Target, a PadR family transcriptional regulator from the TACK group: MGTAYQRLVRKLTIENLWLYVMSILKKEPLYGYEIGEKIGKNFGFKPGKVTCYMVLYKLKSEGLITTKTVPGNSGGPQRKYYVITPEGEKALEKAKTFLRKLYQEL

Starting nanobody, numbered sequentially along its chain: QWQLVESGGGLVQAGGSLRLSCTASGFTVKDNFMGWYRQTAGNEREWVAFITWEGETHYADSVKGRFTISRDNAKNTVYLQMNSLKPEDTAVYYCATANDYDYKFDSWGQGTPVTVSS

Predicted structure:
């Protein structure tokens, strides 16, 4: 279970992974397999592959991201990459504004 | 009320095959992420495979090329075909689905034991 602080960190990182996924996708479109490593490099924690794909599919179902397909390498399967939508950019900015307010008032 | 029931486990010789089944009631496998995990004594559950609601399949490196996840939407059932089994595949295998709010697998069957003898 951990300390209160450790529980806060978990709640704000892994359990709200969508924020970090959206932040990365705002900078550049990415393939699903790249998301975990990019989060690790930019934010210092690495989510599991299953969790990353579940978040991507949920964000897509909410209209916050979309997908594009391209031909696969050397006869491999088609590759799918993820792109933030205008609605996704609005949702991310709303979340950042909320977090700034919390920080300032604590 | 929803439920997941696994079946098809058992004792098998190394190099053999088994097909696990997971039948869902109370929800539709087509509309959900469905996955297989396994657990050995003293260890945490290890992800094996998952299938997305769009039908994409993904596998852990340790089973890729040997295991196949599939589903039959008419029977509301997910399968794990396990070929070329090894003693290290010995585990209790769990079928799982996800809660929409938490983005994690948190709804599980009771598990089906698989023993691979050398």

Every structure and change in binding described here is a computational prediction, and none has been measured.

## Variant 1: E54L

Problem: Would E54L make the binder better?

Solution: Probably not; predicted binding looks worse. The binder's Glu54, in CDR2, rests against target Tyr57 and forms salt bridges with target Lys60 and Lys80. Leucine cannot pair with either lysine, which may explain why the variant has no reliable placement on the target. The starting design remains the incumbent, the best so far.

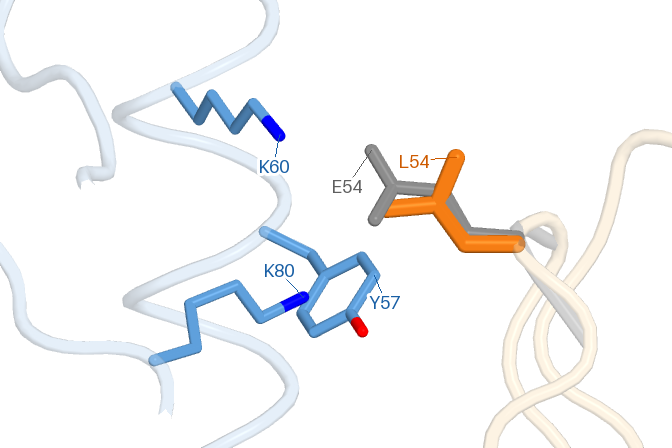
E54L is laid onto the earlier design's pose, with the old side chain in gray, the new one in orange, and target Tyr57, Lys60 and Lys80 in blue. The close-ups each come from a single predicted structure, whose polar contacts are dashed; the discussion ignores those that don't recur across predictions.

## Variant 2: F33H

Problem: After F33H, does the binder attach to the target better than before?

Solution: No, it is predicted to attach less well. Phe33 in CDR1 lies against target Tyr53, Met54 and Tyr57, all helical residues. With histidine, the binding arrangement becomes uncertain. A smaller, more polar ring probably suits this largely hydrophobic patch less well, and Phe33 stays.

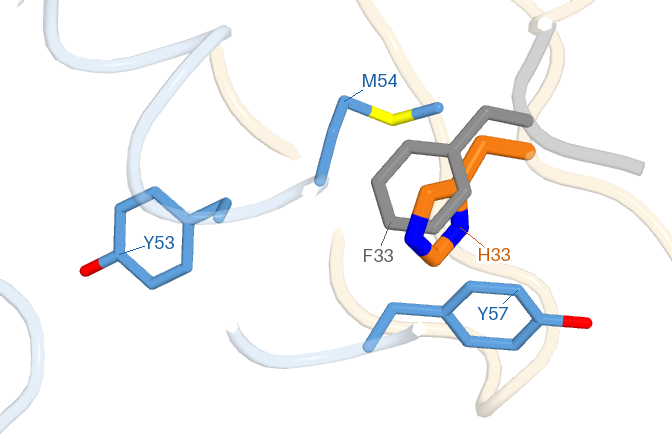
F33H is shown with target Tyr53, Met54 and Tyr57.

## Variant 3: D100L

Problem: Which direction does binding move with D100L?

Solution: Upward, according to the prediction. Asp100 in CDR3 only grazes target Lys58, whereas leucine settles against target Met54. The swap appears to trade a charge that does little at the interface for a useful contact between two nonpolar side chains. D100L is carried forward in the new incumbent.

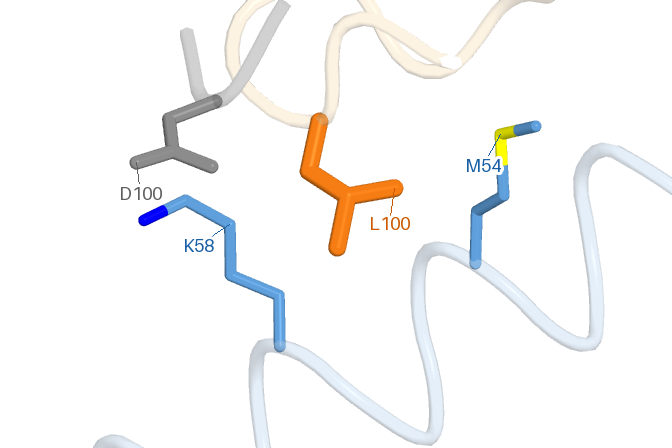
D100L is shown with target Met54 and Lys58.

## Variant 4: E54Y

Problem: How would E54Y change the binder's engagement with the target?

Solution: It greatly weakens predicted engagement. In the incumbent, Glu54 touches and hydrogen-bonds to target Tyr57 while pairing with target Lys60 and Lys80. The tyrosine variant has no dependable pose and is dropped. Like leucine, tyrosine removes the negative charge, and its bulk may add to the cost.

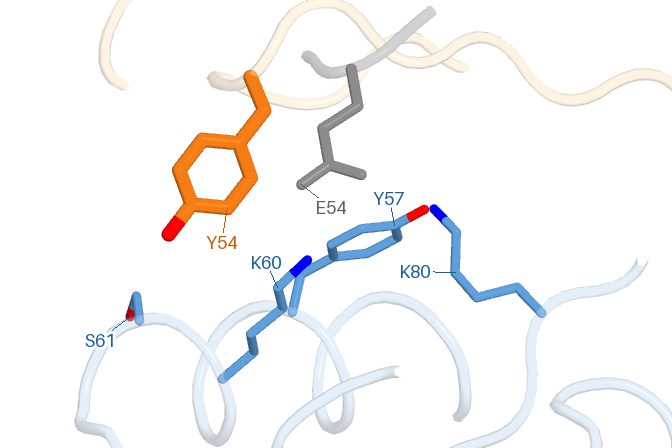
E54Y appears beside target Tyr57, Lys60, Ser61 and Lys80.

## Variant 5: F105M

Problem: Would F105M improve the binder?

Solution: Probably not; computed binding looks far worse. Phe105 in CDR3 presses against target Val50 and Met54, but methionine only brushes them. Although both side chains are hydrophobic, a flexible chain seems a poor substitute for a broad, rigid ring here. The incumbent keeps Phe105.

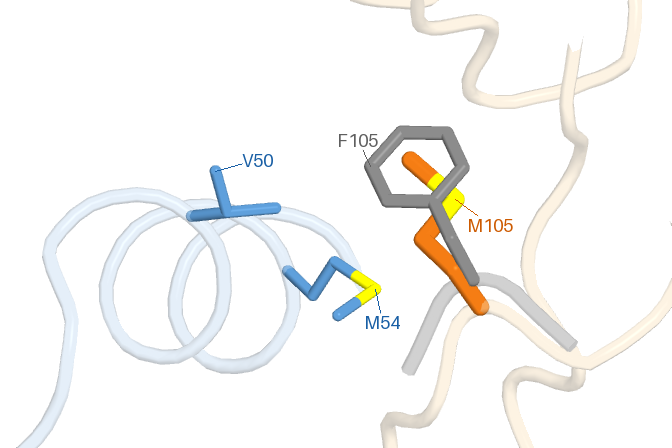
F105M is shown with target Val50 and Met54.

## Variant 6: Y103F

Problem: Does the binder attach better after Y103F?

Solution: No, it is expected to attach less well. Tyr103 in CDR3 lies against target Met54, Val55 and Lys58, and phenylalanine keeps the same partners. The missing hydroxyl presumably matters, but these contacts do not show why. Tyr103 is retained.

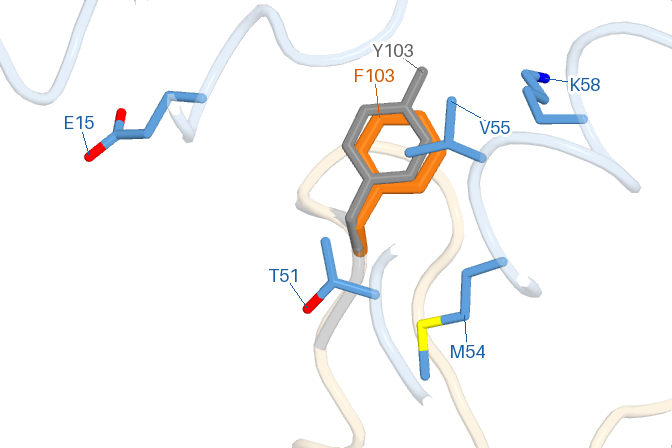
Y103F is shown with target Glu15, Thr51, Met54, Val55 and Lys58.

## Variant 7: E56Q

Problem: Which way does binding move with E56Q?

Solution: Sharply downward, in the prediction. Glu56 in CDR2 makes a hydrogen bond to target Tyr57 and a salt bridge with target Lys80. With glutamine, the binder cannot be placed with confidence. Glutamine has nearly the same shape and can still form hydrogen bonds, so the lost charge is the likely cause. The incumbent stands.

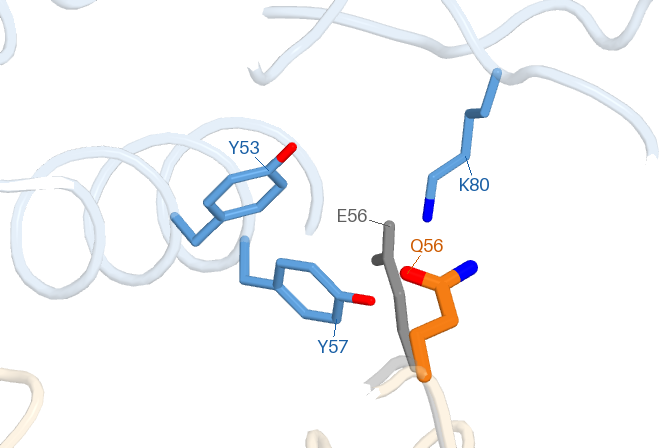
E56Q is laid onto the earlier design's pose beside target Tyr53, Tyr57 and Lys80.

## Variant 8: F105Y

Problem: What would F105Y do to engagement with the target?

Solution: It weakens modelled engagement by a wide margin. The binder's Phe105 meets the nonpolar side chains of target Val50 and Met54, and with tyrosine no trustworthy pose emerges. The added hydroxyl may lack room or a hydrogen-bonding partner. The swap is set aside.

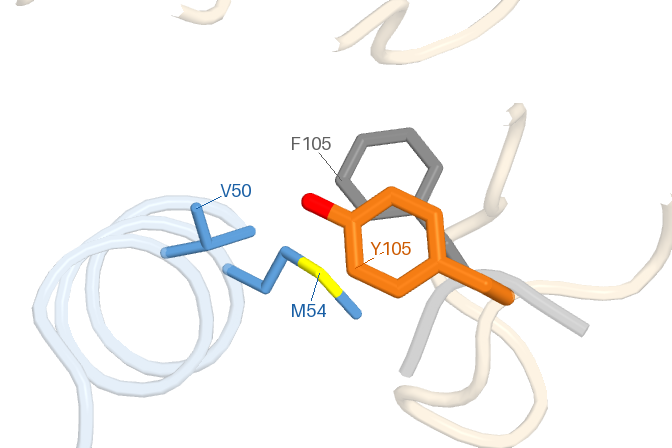
F105Y appears beside target Val50 and Met54.

## Variant 9: Y103P

Problem: Would Y103P make a better binder?

Solution: Probably not; predicted binding looks much worse. Proline removes the ring that covers target Met54, Val55 and Lys58, and the pose becomes uncertain. It also restricts the backbone, so it may reshape CDR3. Either effect could explain why it costs more than phenylalanine does at this position. The incumbent is unchanged.

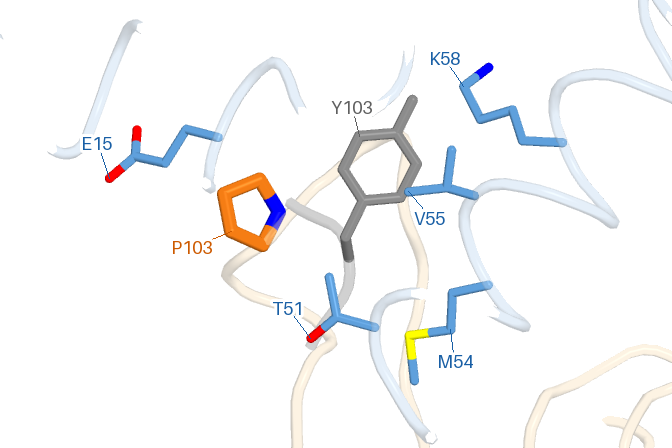
Y103P is laid onto the earlier design's pose with target Glu15, Thr51, Met54, Val55 and Lys58.

## Variant 10: F105I

Problem: With F105I, does the binder hold the target better than before?

Solution: No, its predicted hold is far weaker. Where Phe105 sits against target Val50 and Met54, the isoleucine variant finds no convincing fit. Isoleucine is shorter and branches near the backbone. Taken with methionine, it suggests that hydrophobicity needs the appropriate reach and shape here. Phe105 stays.

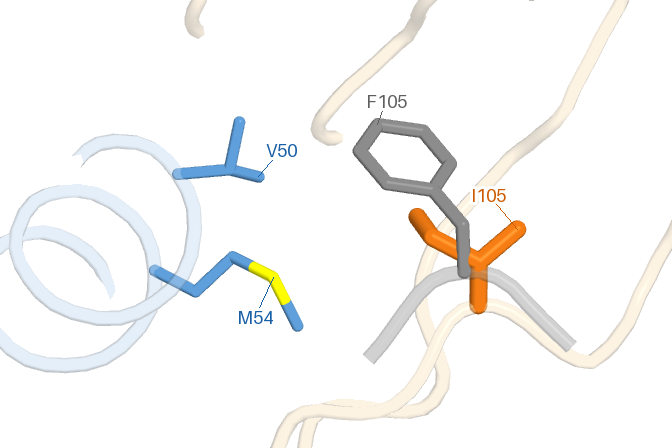
F105I is shown with target Val50 and Met54.

## Variant 11: E56D

Problem: In which direction does E56D move binding?

Solution: Downward, as computed. Aspartate keeps the hydrogen bond to target Tyr57 and the salt bridge with target Lys80, and also leans against Tyr57. Elsewhere, however, binder Phe33 loses contact with target Tyr53, and binder Thr52 loses its hydrogen bond to target Tyr57. The shorter acid may reach its partners only by shifting its neighbours. The incumbent keeps Glu56.

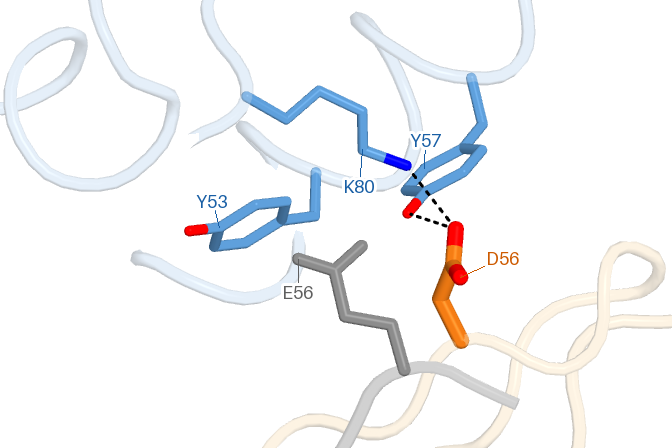
E56D is shown with target Tyr53, Tyr57 and Lys80.

## Variant 12: D102Y

Problem: How would D102Y affect the binder's engagement?

Solution: It strengthens predicted engagement. Neither aspartate nor tyrosine at this CDR3 position makes a lasting contact with the target, although binder His58 gains one with target Lys49. An indirect effect on loop shape is possible, but the contacts do not establish a cause. D102Y joins D100L in the new incumbent.

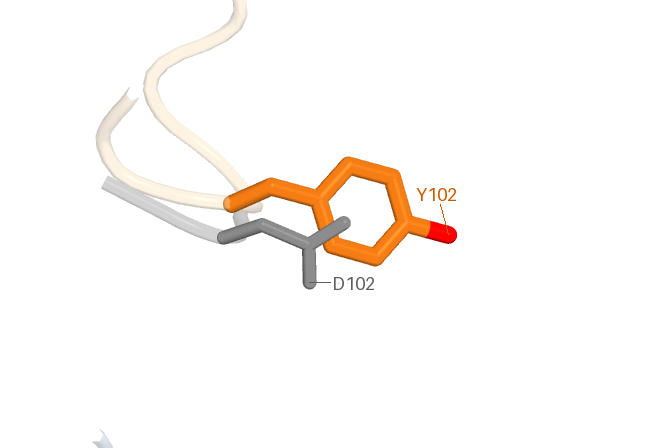
D102Y is shown with no target residue near enough to be drawn.

## Variant 13: H58L

Problem: Would the binder be better with H58L?

Solution: Probably not; modelled binding looks worse. His58 in CDR2 rests against target Lys49 and Tyr53. Leucine touches both as well, and binder Asp61 gains a salt bridge with target Lys49. The contacts therefore leave the decline unexplained, and show that an extra salt bridge need not mean a better design. His58 is kept.

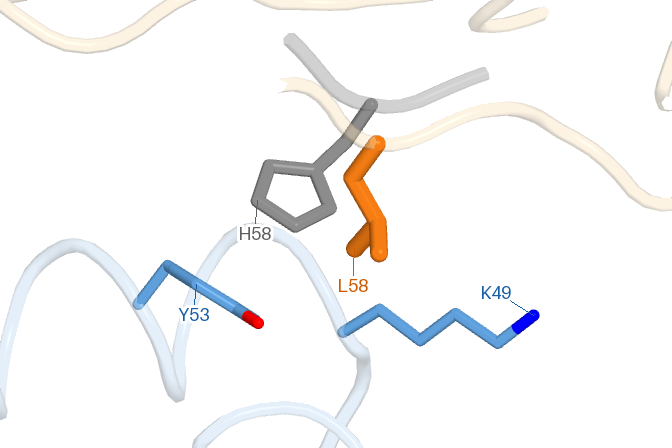
H58L appears beside target Lys49 and Tyr53.

## Variant 14: E56D with Tyr102 present

Problem: Now that the incumbent carries D102Y, does it attach better after E56D?

Solution: No, it is predicted to attach far less well. Like glutamate, aspartate hydrogen-bonds to target Tyr57 and pairs with target Lys80, and this time no lost contact accounts for the drop. Its poorer showing in both backgrounds suggests that side-chain length matters alongside charge. The swap is again left out.

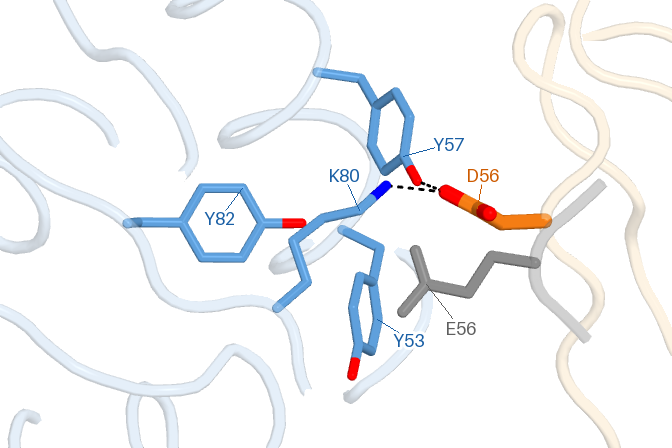
E56D is shown with target Tyr53, Tyr57, Lys80 and Tyr82.

## Variant 15: W53L

Problem: Where does binding go with W53L?

Solution: Steeply downward, by prediction. Trp53 in CDR2 lies against target Tyr57, as does the leucine that replaces it, and binder Leu100 now reaches that tyrosine too. But binder Thr52 and Glu54 lose their hydrogen bonds to it, and binder Phe33 parts from target Tyr53. The large tryptophan ring may help keep these neighbours aligned, and it stays in the incumbent.

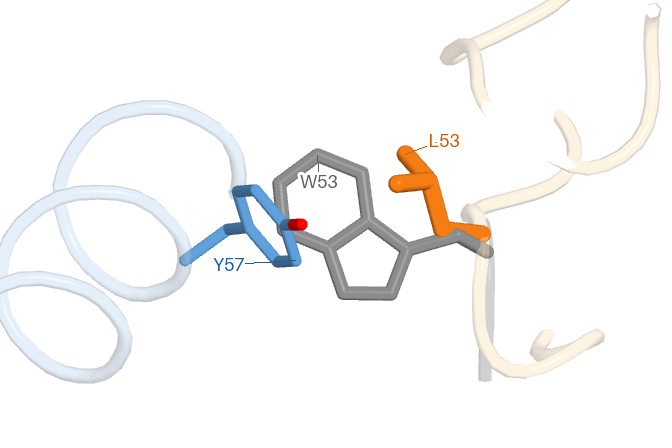
W53L is shown with target Tyr57.

## Variant 16: F105Y with Tyr102 present

Problem: How would F105Y change engagement in the incumbent that carries D102Y?

Solution: It again weakens computed engagement severely. This time there is a pose to inspect: tyrosine keeps the contact with target Val50 but gives up target Met54, while binder His58 loses target Lys49. This fits the idea that the hydroxyl keeps the ring from seating as phenylalanine does. The incumbent holds.

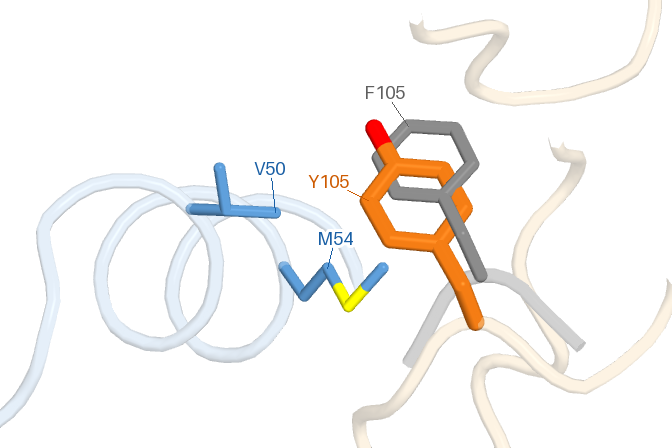
F105Y is shown with target Val50 and Met54.

## Variant 17: T52I

Problem: Would T52I make the binder better?

Solution: Probably not; predicted binding looks far worse. Thr52 in CDR2 both touches target Tyr57 and hydrogen-bonds to it. Isoleucine, which has no hydroxyl, keeps only the touch. Binder Glu54 also loses its hydrogen bond to that tyrosine, and binder His58 loses contact with target Lys49. A small polar side chain seems to suit this spot, and Thr52 remains.

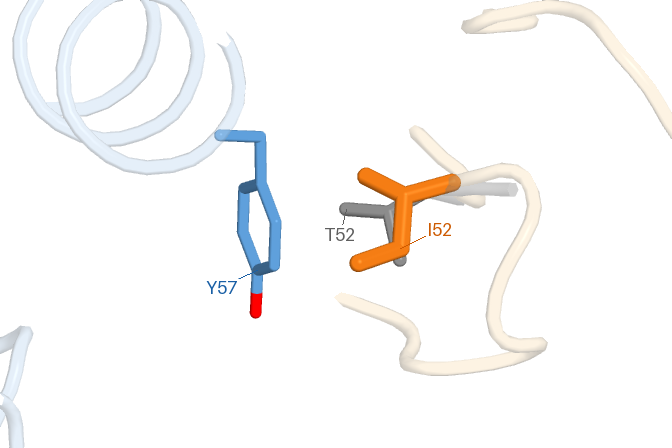
T52I appears beside target Tyr57.

## Variant 18: F50I

Problem: After F50I, is the binder better attached than before?

Solution: No, it is expected to attach much less well. The binder's Phe50, in CDR2, spans target Val50 and Tyr53, while isoleucine reaches only the valine. Binder His58 also loses target Lys49, and binder Ala98 loses target Met54. The ring probably helps seat the wider binding face. The swap is not kept.

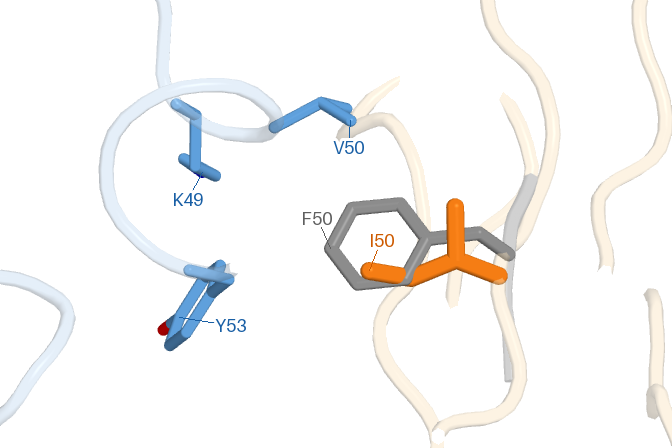
F50I is shown with target Lys49, Val50 and Tyr53.

## Variant 19: E56K

Problem: Which direction does binding take with E56K?

Solution: Far downward, in the prediction. The swap replaces the acid that bonds to target Tyr57 and Lys80 with a positive side chain, and no reliable pose results. Loss of the salt bridge, perhaps compounded by repulsion from target Lys80, is the likely reason. The incumbent stays as it is.

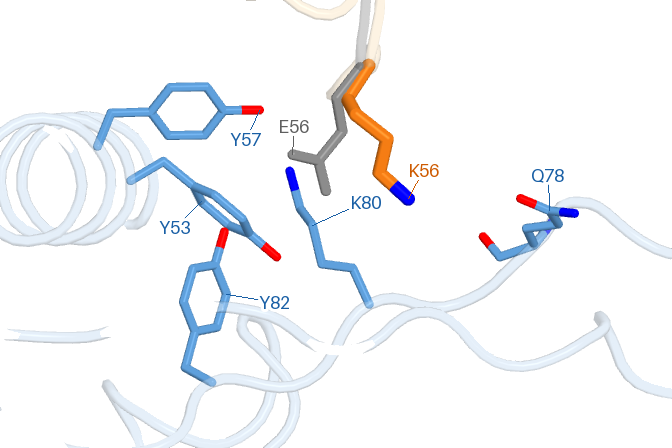
E56K is laid onto the earlier design's pose with target Tyr53, Tyr57, Gln78, Lys80 and Tyr82.

## The best design and what the predictions favor

The best design of the series carries D100L+D102Y: QWQLVESGGGLVQAGGSLRLSCTASGFTVKDNFMGWYRQTAGNEREWVAFITWEGETHYADSVKGRFTISRDNAKNTVYLQMNSLKPEDTAVYYCATANLYYYKFDSWGQGTPVTVSS

It is predicted to bind far better than the starting nanobody, with moderate confidence in the modelled interface.

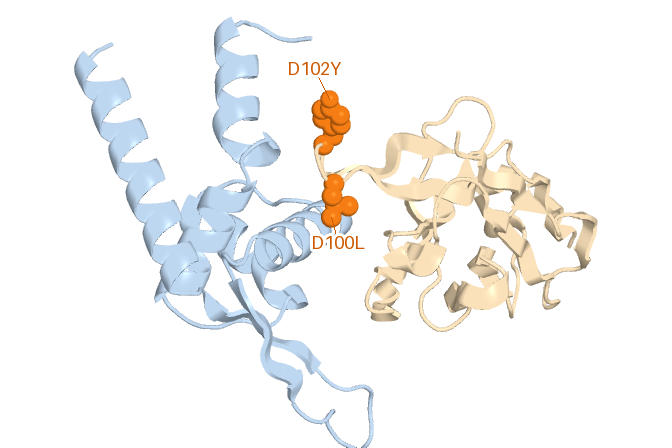
The whole final complex is shown with the target in pale blue, the binder in pale orange, and the side chains changed by D100L+D102Y as orange spheres.

The predictions favor a binder that covers the helical surface around target Val50, Tyr53 and Met54 with aromatic rings. On the binder, that means phenylalanine at positions 33, 50 and 105, with Tyr103 extending the cover to target Val55 and Lys58. Position 105 is especially selective, since methionine, isoleucine and tyrosine all fare far worse. Binder Trp47, Ala98 and Leu100 add nonpolar contact, with leucine preferred to aspartate at 100. Tyrosine over aspartate at 102 and histidine over leucine at 58 are also favored, for reasons the contacts leave open.

Around target Tyr57, Lys60 and Lys80, the predictions favor a precise arrangement in the binder's CDR2: the small hydroxyl-bearing Thr52, the large ring of Trp53, and glutamates at 54 and 56 to supply hydrogen bonds and salt bridges. They argue against removing either negative charge, shortening the acid or reversing its charge at 56, and replacing the interface rings with smaller or nonaromatic side chains.